# Binder replacements against the immunity protein CdiI

The target is the ribonuclease toxin immunity protein CdiI, from Eubacteriales.

Target sequence: MRVSEEKEKYLKLYFEYICFLGELEIGAVKQMAQSKGQGAEYISCSFDPEDEDYKEGYVTLLFWKPADDEDTMIFIENSLFYERLLEVCNAHITKNSNDKELLDGYLNQIKKDLKIS

Starting binder, the first current lead: MTTKAERRERYKNNGKFVEDYIRRRAQLLAAEAGDPPPTDPDDPADAEYYEEAKEEFIAFLRERLA

Predicted complex (target, then binder):
Amino acid sequence: MRVSEEKEKYLKLYFEYICFLGELEIGAVKQMAQSKGQGAEYISCSFDPEDEDYKEGYVTLLFWKPADDEDTMIFIENSLFYERLLEVCNAHITKNSNDKELLDGYLNQIKKDLKIS
Amino acid sequence: MTTKAERRERYKNNGKFVEDYIRRRAQLLAAEAGDPPPTDPDDPADAEYYEEAKEEFIAFLRERLA
Repeated sequence: MRVSEEKEKYLKLYFEYICFLGELEIGAVKQMAQSKGQGAEYISCSFDPEDEDYKEGYVTLLFWKPADDEDTMIFIENSLFYERLLEVCNAHITKNSNDKELLDGYLNQIKKDLKIS
Repeated sequence: MTTKAERRERYKNNGKFVEDYIRRRAQLLAAEAGDPPPTDPDDPADAEYYEEAKEEFIAFLRERLA
């Protein structure tokens, strides 16, 4: 079993959040590609080595109170995070093929920054 | 080196799609109450609806973590 039940809950919520309005928010993927992370006041991801909680090989998910009962930090393996990002982006592209080149560009930059071959 | 607190503060200003949602939702909440649409989150009367919309977003997150 690669992902604990708890890790999966937070990972699933992060991707539900960037689809909060019923469709993938492309601006969130753009922010990941340009800033090695993305967030709102209560929930974020980061893979920026300049962040104090950076852990090589992992994307850090942060959930701040009051979104959770306590501030919660979850480390997600880079390959697992990228796999789920691909699923969400490809589902979006299936319905919105005009976004393919843009999203593929962002995904390539993220893959590079996550050091996935 | 950027701390967790510094990142949270930065994201308050960079969460545009959540901010746009909160504004639209505040407008709907006011309409449901029979009030004019809020236009200024710094006006105390309008701020009430913006805060309610924020509480709904937080509840969305908490519901899924329960």

The structures and the changes in binding described here were all computed, not measured.

## Arg62Glu

The candidate with Arg62Glu in the binder was likely a far poorer binder than the current lead, so the lead stayed as it was. Residue 62 lies on the binder's third helix. In the lead, Arg62 hydrogen-bonded to the backbone of the target's Pro66, lay against Pro66 and Ala67, and formed a salt bridge with Asp69. With glutamate there, the model could not settle on a dependable placement. A likely reason is charge: the replacement put a negative group where a positive one had been paired with the target's negative Asp69.

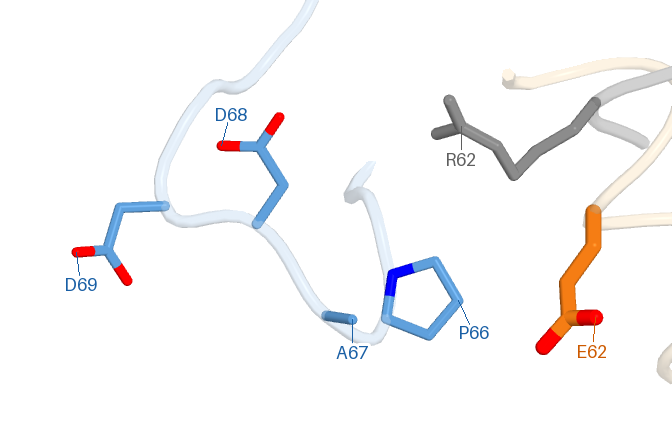
Close-up of Arg62Glu, with the old side chain in gray, the new one in orange and the target's Pro66, Ala67, Asp68 and Asp69 in blue. Only one of the repeated predictions is pictured each time, with dashes for its possible hydrogen bonds; some don't hold up in repeat predictions, and the text doesn't count them.

## Phe57Leu

With Phe57Leu made in the binder, binding to the target would probably have been about the same, and the lead was kept. Phe57, also on the third helix, touched the target's Tyr17, Phe20 and Tyr42. Leucine kept only the contact with Tyr42. Elsewhere, the binder's Arg8 gained a salt bridge with the target's Asp71 but lost its hydrogen bond to the backbone of Glu41. The smaller side chain was still greasy, which may be why the lost aromatic contacts cost so little.

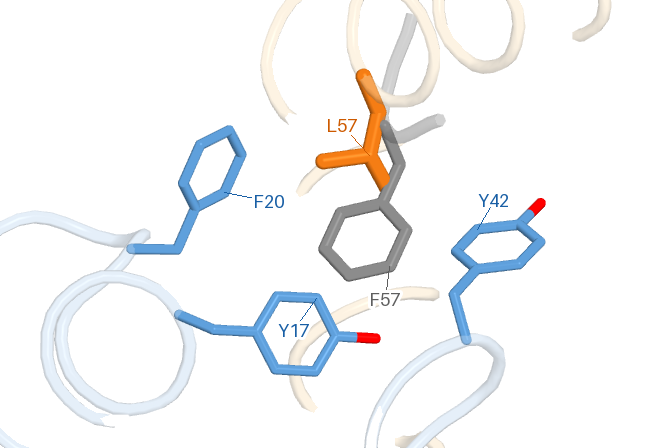
Close-up of Phe57Leu beside the target's Tyr17, Phe20 and Tyr42.

## Arg8Asp + Ile58Phe + Phe60His

Per the model, Arg8Asp, Ile58Phe and Phe60His together probably lowered affinity for the target by a large margin, and the lead was unchanged. On the first helix, Arg8 had hydrogen-bonded to the backbone of the target's Glu41 and Lys65 and lain against Glu41 and Trp64. On the third, Ile58 had touched Tyr42 and Pro66, while Phe60 had nestled among Glu16, Tyr17 and Phe20. None of the three new side chains found a reliable position. Reversing the charge at residue 8, close to several acidic target residues, may have hurt, but the three changes came together and the loss cannot be assigned to any one of them.

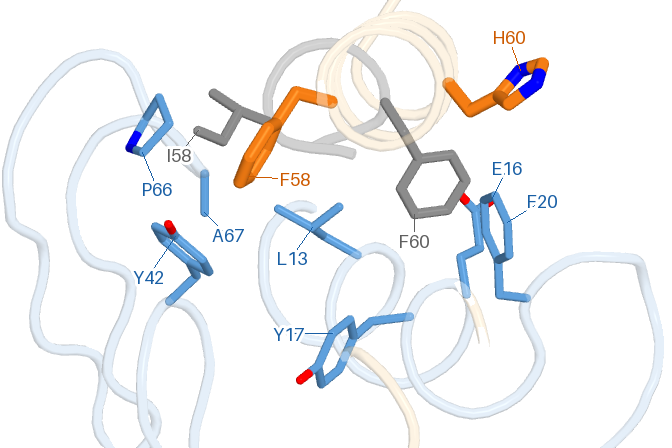
Close-up of Ile58Phe and Phe60His, from the candidate that also carried Arg8Asp, with the target's Leu13, Glu16, Tyr17, Phe20, Tyr42, Pro66 and Ala67.

## Arg7Met

The candidate with Arg7Met was likely on par with the current lead, which stayed in place. Arg7, on the first helix, had formed salt bridges with the target's Asp51 and Asp53 and lain along Asp51. Methionine kept only the contact with Asp51. Nearby, the binder's Arg10 picked up a salt bridge with Asp51 and Lys4 reached the target's Trp64. These gains may have made up for the lost charge pairs.

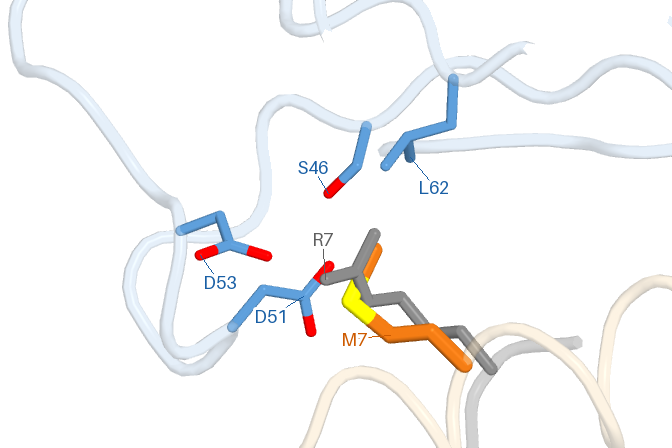
Close-up of Arg7Met near the target's Ser46, Asp51, Asp53 and Leu62.

## Lys12Ala

With Lys12Ala made, binding would probably have been compromised, and the lead did not change. Lys12 sits on the first helix, where its side chain lay against the target's Glu41. Alanine did no more than graze Ala40. The short side chain gave up both reach and a positive charge near an acidic residue, a plausible reason for the predicted loss.

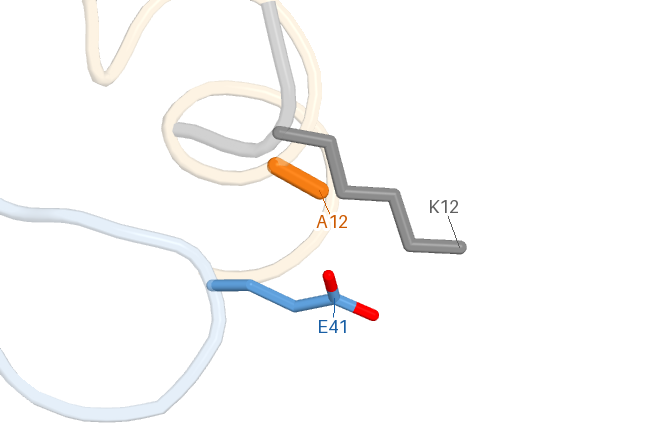
Close-up of Lys12Ala near the target's Glu41.

## Phe57Trp

Per the model, Phe57Trp probably lowered affinity for the target severely, so the lead kept its phenylalanine. That side chain touched the target's Tyr17, Phe20 and Tyr42, and the tryptophan had no trustworthy placement among them. Since the smaller leucine had been tolerated here, bulk is the likelier problem: the larger ring system may simply not have fitted.

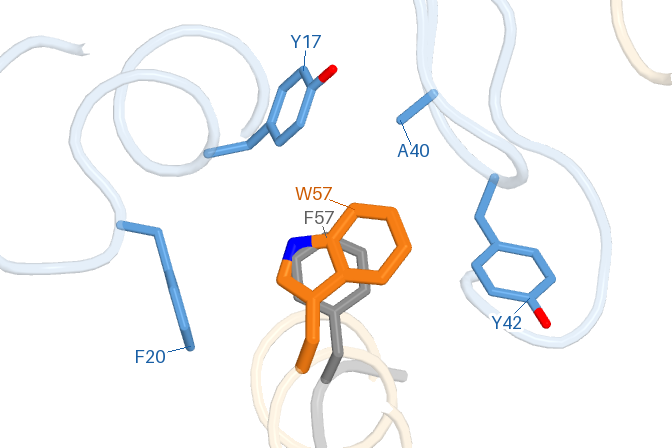
Close-up of Phe57Trp with the target's Tyr17, Phe20, Ala40 and Tyr42.

## Leu61Met

The candidate with Leu61Met was likely a better binder than the current lead, and it became the new lead. Leu61, on the third helix, had rested against the target's Leu13, Ile43 and Ala67. Methionine held all three and added Tyr42. Some contacts were lost elsewhere, including those of the binder's Phe17 with the target's Tyr17 and Glu25. The longer, flexible and still greasy side chain probably filled this apolar patch more fully.

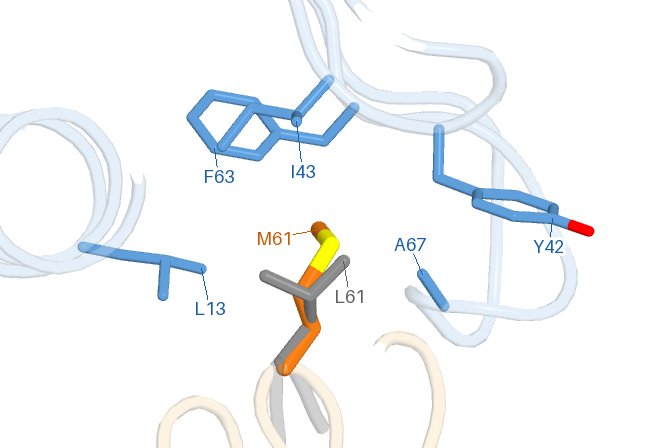
Close-up of Leu61Met among the target's Leu13, Tyr42, Ile43, Phe63 and Ala67.

## Asp20Ile

With Asp20Ile made in this new lead, binding would probably have been compromised, and the replacement was not kept. Asp20, at the second helix, had only brushed the target's Ala40. Isoleucine lay against Glu25 instead. An apolar side chain gains little from a charged neighbor, which may be part of the reason, although the contact list alone would not have foretold a loss.

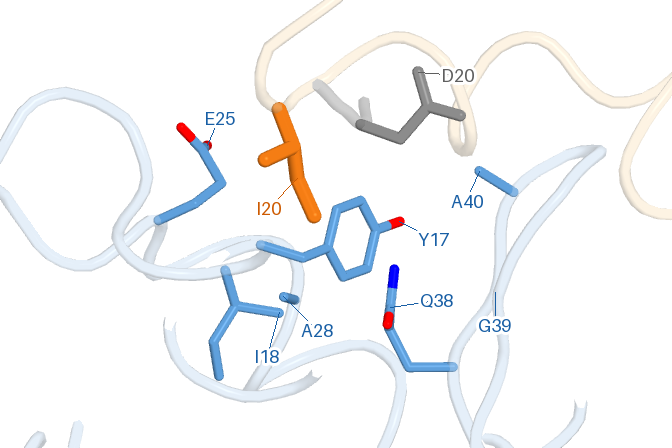
Close-up of Asp20Ile near the target's Tyr17, Ile18, Glu25, Ala28, Gln38, Gly39 and Ala40.

## Lys12Ala, with Met61 in place

Per the model, Lys12Ala probably lowered affinity for the target in this lead too, and Lys12 was retained. Both the lysine and the alanine touched the target's Glu41. The binder's Val18 gained a contact with Ala40, while Phe57 lost one with Ile43. Losing the positive charge beside Glu41 remains a reasonable explanation, since contact with that residue survived.

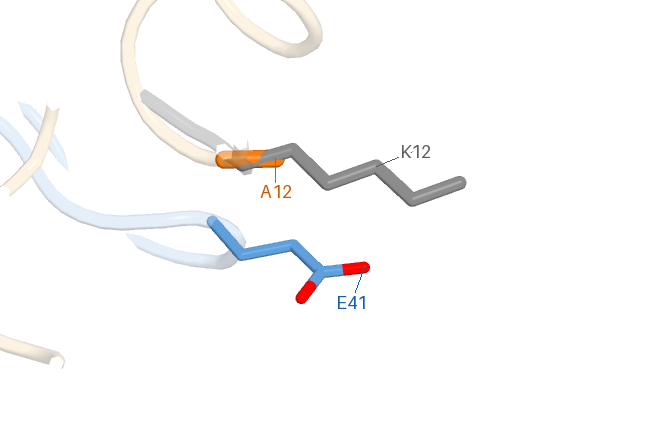
Close-up of Lys12Ala near the target's Glu41, in the design carrying Met61.

## Thr2Ile + Phe60His + Leu65Ile

The candidate with Thr2Ile, Phe60His and Leu65Ile together was likely a far poorer binder than the current lead, which stood. Thr2, in the loop at the binder's start, had paired through its backbone with the target's Glu50 and Glu52 and touched Asp51. On the third helix, Phe60 had touched Leu13, Glu16, Tyr17 and Phe20, and Leu65 had covered Lys9, Tyr10, Leu13 and Asp68. The model placed none of the replacements with confidence. Histidine is more polar than phenylalanine and may have suited the greasy part of its surroundings poorly, but the separate effects cannot be told apart.

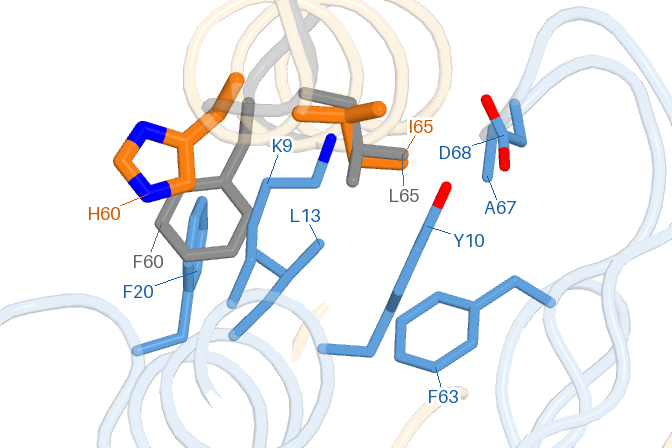
Close-up of Leu65Ile and Phe60His, from the candidate that also carried Thr2Ile, with the target's Lys9, Tyr10, Leu13, Phe20, Phe63, Ala67 and Asp68.

## Phe60Tyr

With Phe60Tyr made alone, binding would probably have been compromised, and the lead kept Phe60. Tyrosine gained a hydrogen bond to the target's Glu16 and still touched Phe20, but contacts with Leu13 and Tyr17 disappeared. The new polar interaction probably did not repay the apolar contact given up.

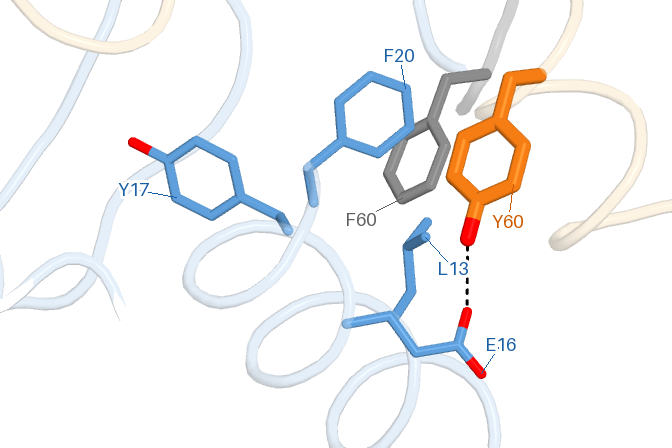
Close-up of Phe60Tyr with the target's Leu13, Glu16, Tyr17 and Phe20.

## Glu19Asn + Asp20Ile + Lys54Arg

Per the model, Glu19Asn, Asp20Ile and Lys54Arg together probably boosted affinity for the target, and all three were carried into a new lead. In the loop before the second helix, Glu19 had made no steady contact; Asn19 touched the target's Tyr17 and hydrogen-bonded to the backbone of Glu41. Ile20 lay against Tyr17, Ile18 and Glu25, and its own backbone hydrogen-bonded to Tyr17. On the third helix, Arg54 preserved the lysine's salt bridge with Glu41 and its contact with Tyr42. Removing two negative charges from a region near Glu25 and Glu41 may have helped. Asp20Ile alone had been predicted to weaken an earlier lead, so the gain belongs to the combination, not to any single member.

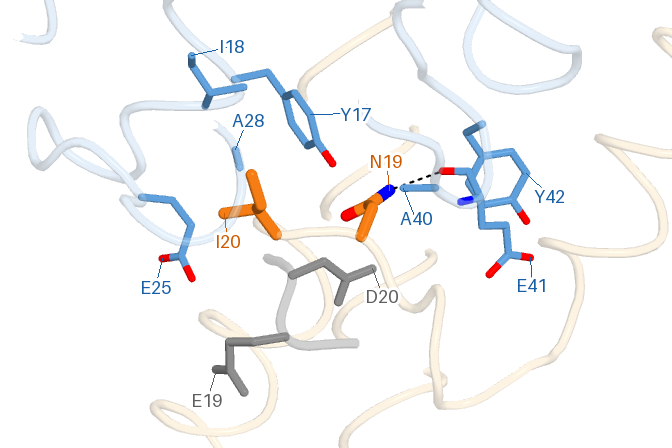
Close-up of Asp20Ile and Glu19Asn, from the candidate that also carried Lys54Arg, with the target's Tyr17, Ile18, Glu25, Ala28, Ala40, Glu41 and Tyr42.

## Lys12Ala, with Asn19, Ile20 and Arg54 in place

The candidate with Lys12Ala was likely a better binder than the current lead this time, and it took over as the lead. In this setting Lys12 had only skimmed the target's Glu41, and Ala12 did the same. The lysine may therefore have had less to offer than before. That accounts for a smaller penalty but not for an actual gain, and the contacts do not supply the rest: the binder's Phe17 lost a backbone hydrogen bond with Glu41, and Met61 lost its contact with Ile43.

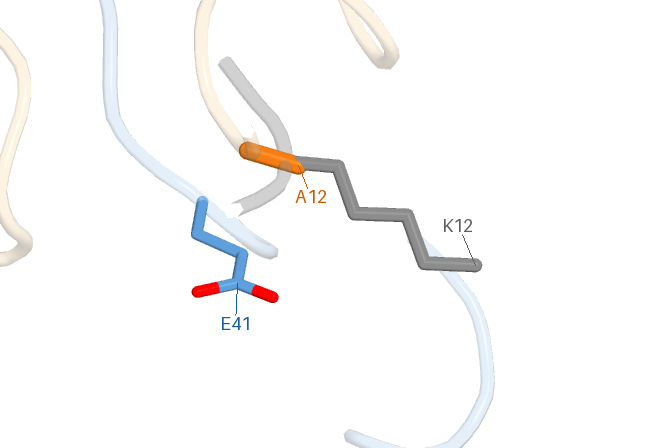
Close-up of Lys12Ala near the target's Glu41, in the design carrying Asn19, Ile20 and Arg54.

## Arg7Lys

With Arg7Lys made, binding would probably have been left about untouched, and the lead kept its arginine. Lysine reproduced the whole set of interactions: salt bridges with the target's Asp51 and Asp53, and contact along Asp51. Both side chains are long and positively charged, which fits the near-equal result.

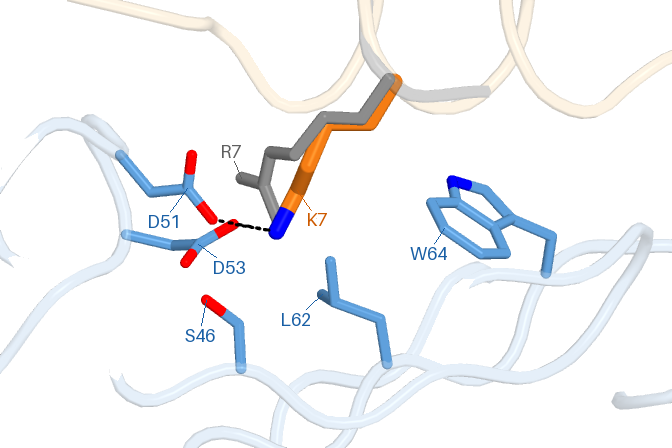
Close-up of Arg7Lys near the target's Ser46, Asp51, Asp53, Leu62 and Trp64.

## Phe17Gln

Per the model, Phe17Gln probably lowered affinity for the target, so Phe17 stayed. This residue sits in the loop after the first helix, and in the lead it made only light contact with Gly39, Ala40 and Glu41. Glutamine kept just a faint touch on Glu41. Swapping a greasy ring for a polar side chain probably sacrificed some apolar cover, though such slight contacts explain the result only in part.

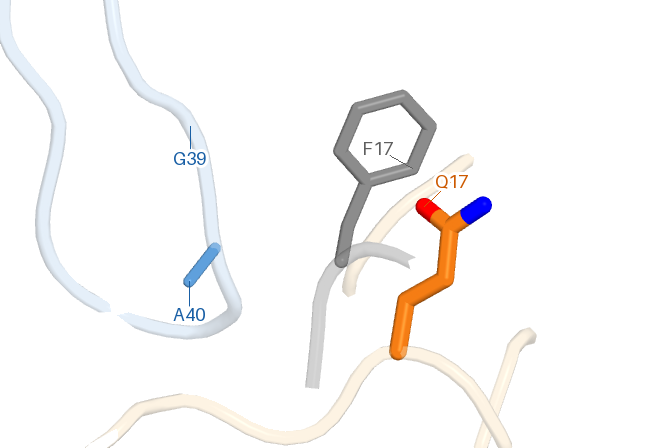
Close-up of Phe17Gln near the target's Gly39 and Ala40.

## Leu65Trp

The candidate with Leu65Trp was likely a far poorer binder than the current lead, which was left unchanged. Near the end of the third helix, Leu65 touched the target's Lys9, Tyr10, Leu13 and Asp68. Tryptophan kept all four and added a hydrogen bond to the backbone of Ala67. Meanwhile, the binder's Phe60 lost its contacts with Leu13 and Glu16. The larger side chain may have disturbed its neighbor, but the contacts do not readily explain so large a drop.

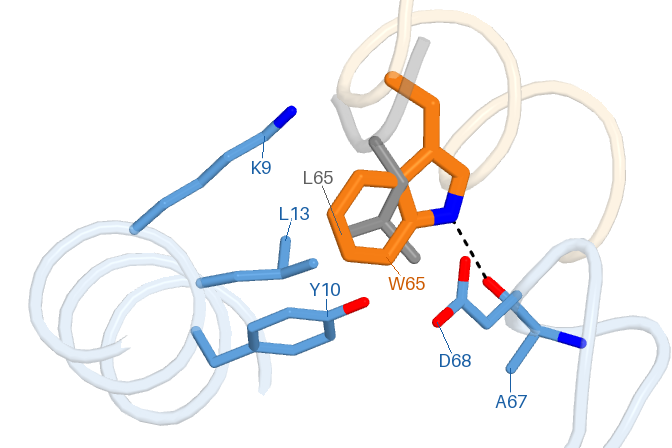
Close-up of Leu65Trp with the target's Lys9, Tyr10, Leu13, Ala67 and Asp68.

## The final design

The overall best was the lead carrying Leu61Met, Glu19Asn, Asp20Ile, Lys54Arg and Lys12Ala, predicted to bind far better than the starting binder.

Final binder: MTTKAERRERYANNGKFVNIYIRRRAQLLAAEAGDPPPTDPDDPADAEYYEEAREEFIAFMRERLA

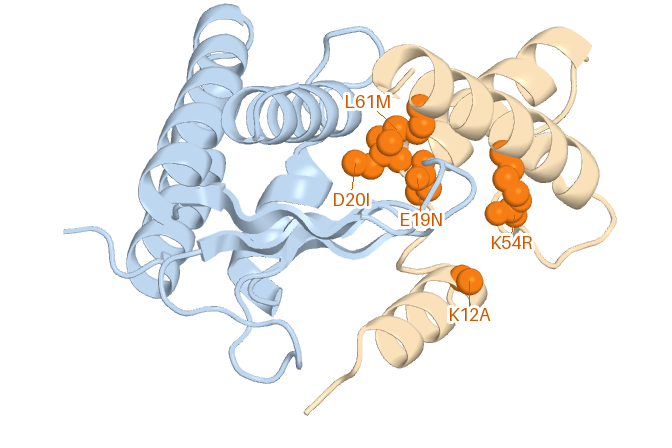
The whole final complex, with the target in pale blue, the binder in pale orange and the side chains that differ from the start as orange spheres.

## What this target wants from a binder

The predictions favor a third helix with a greasy face and positive charges at its edge. Position 60 favors phenylalanine over tyrosine, and histidine appeared only in combinations that fared badly. Position 61 favors a flexible apolar side chain, with methionine ahead of leucine. Position 57 accepts phenylalanine or leucine but not tryptophan. Position 65 favors leucine: tryptophan was strongly disfavored, while isoleucine was tried only within a failing trio.

At position 62, arginine suits Asp69 and the backbone of Pro66, and glutamate should be avoided. Position 7 is more forgiving: arginine, lysine and methionine were predicted to be about equal. Arginine at position 8 meets Trp64, Lys65 and Asp71 in the final model, but aspartate there was tested only alongside other changes.

Around Glu25 and Glu41, asparagine at 19, isoleucine at 20 and arginine at 54 worked as a set, and their separate contributions remain unknown. Phenylalanine at 17 is favored over glutamine. Position 12 carries the broadest lesson: alanine was unfavorable in two leads and favorable in a third, so a replacement is best judged again whenever its surroundings change.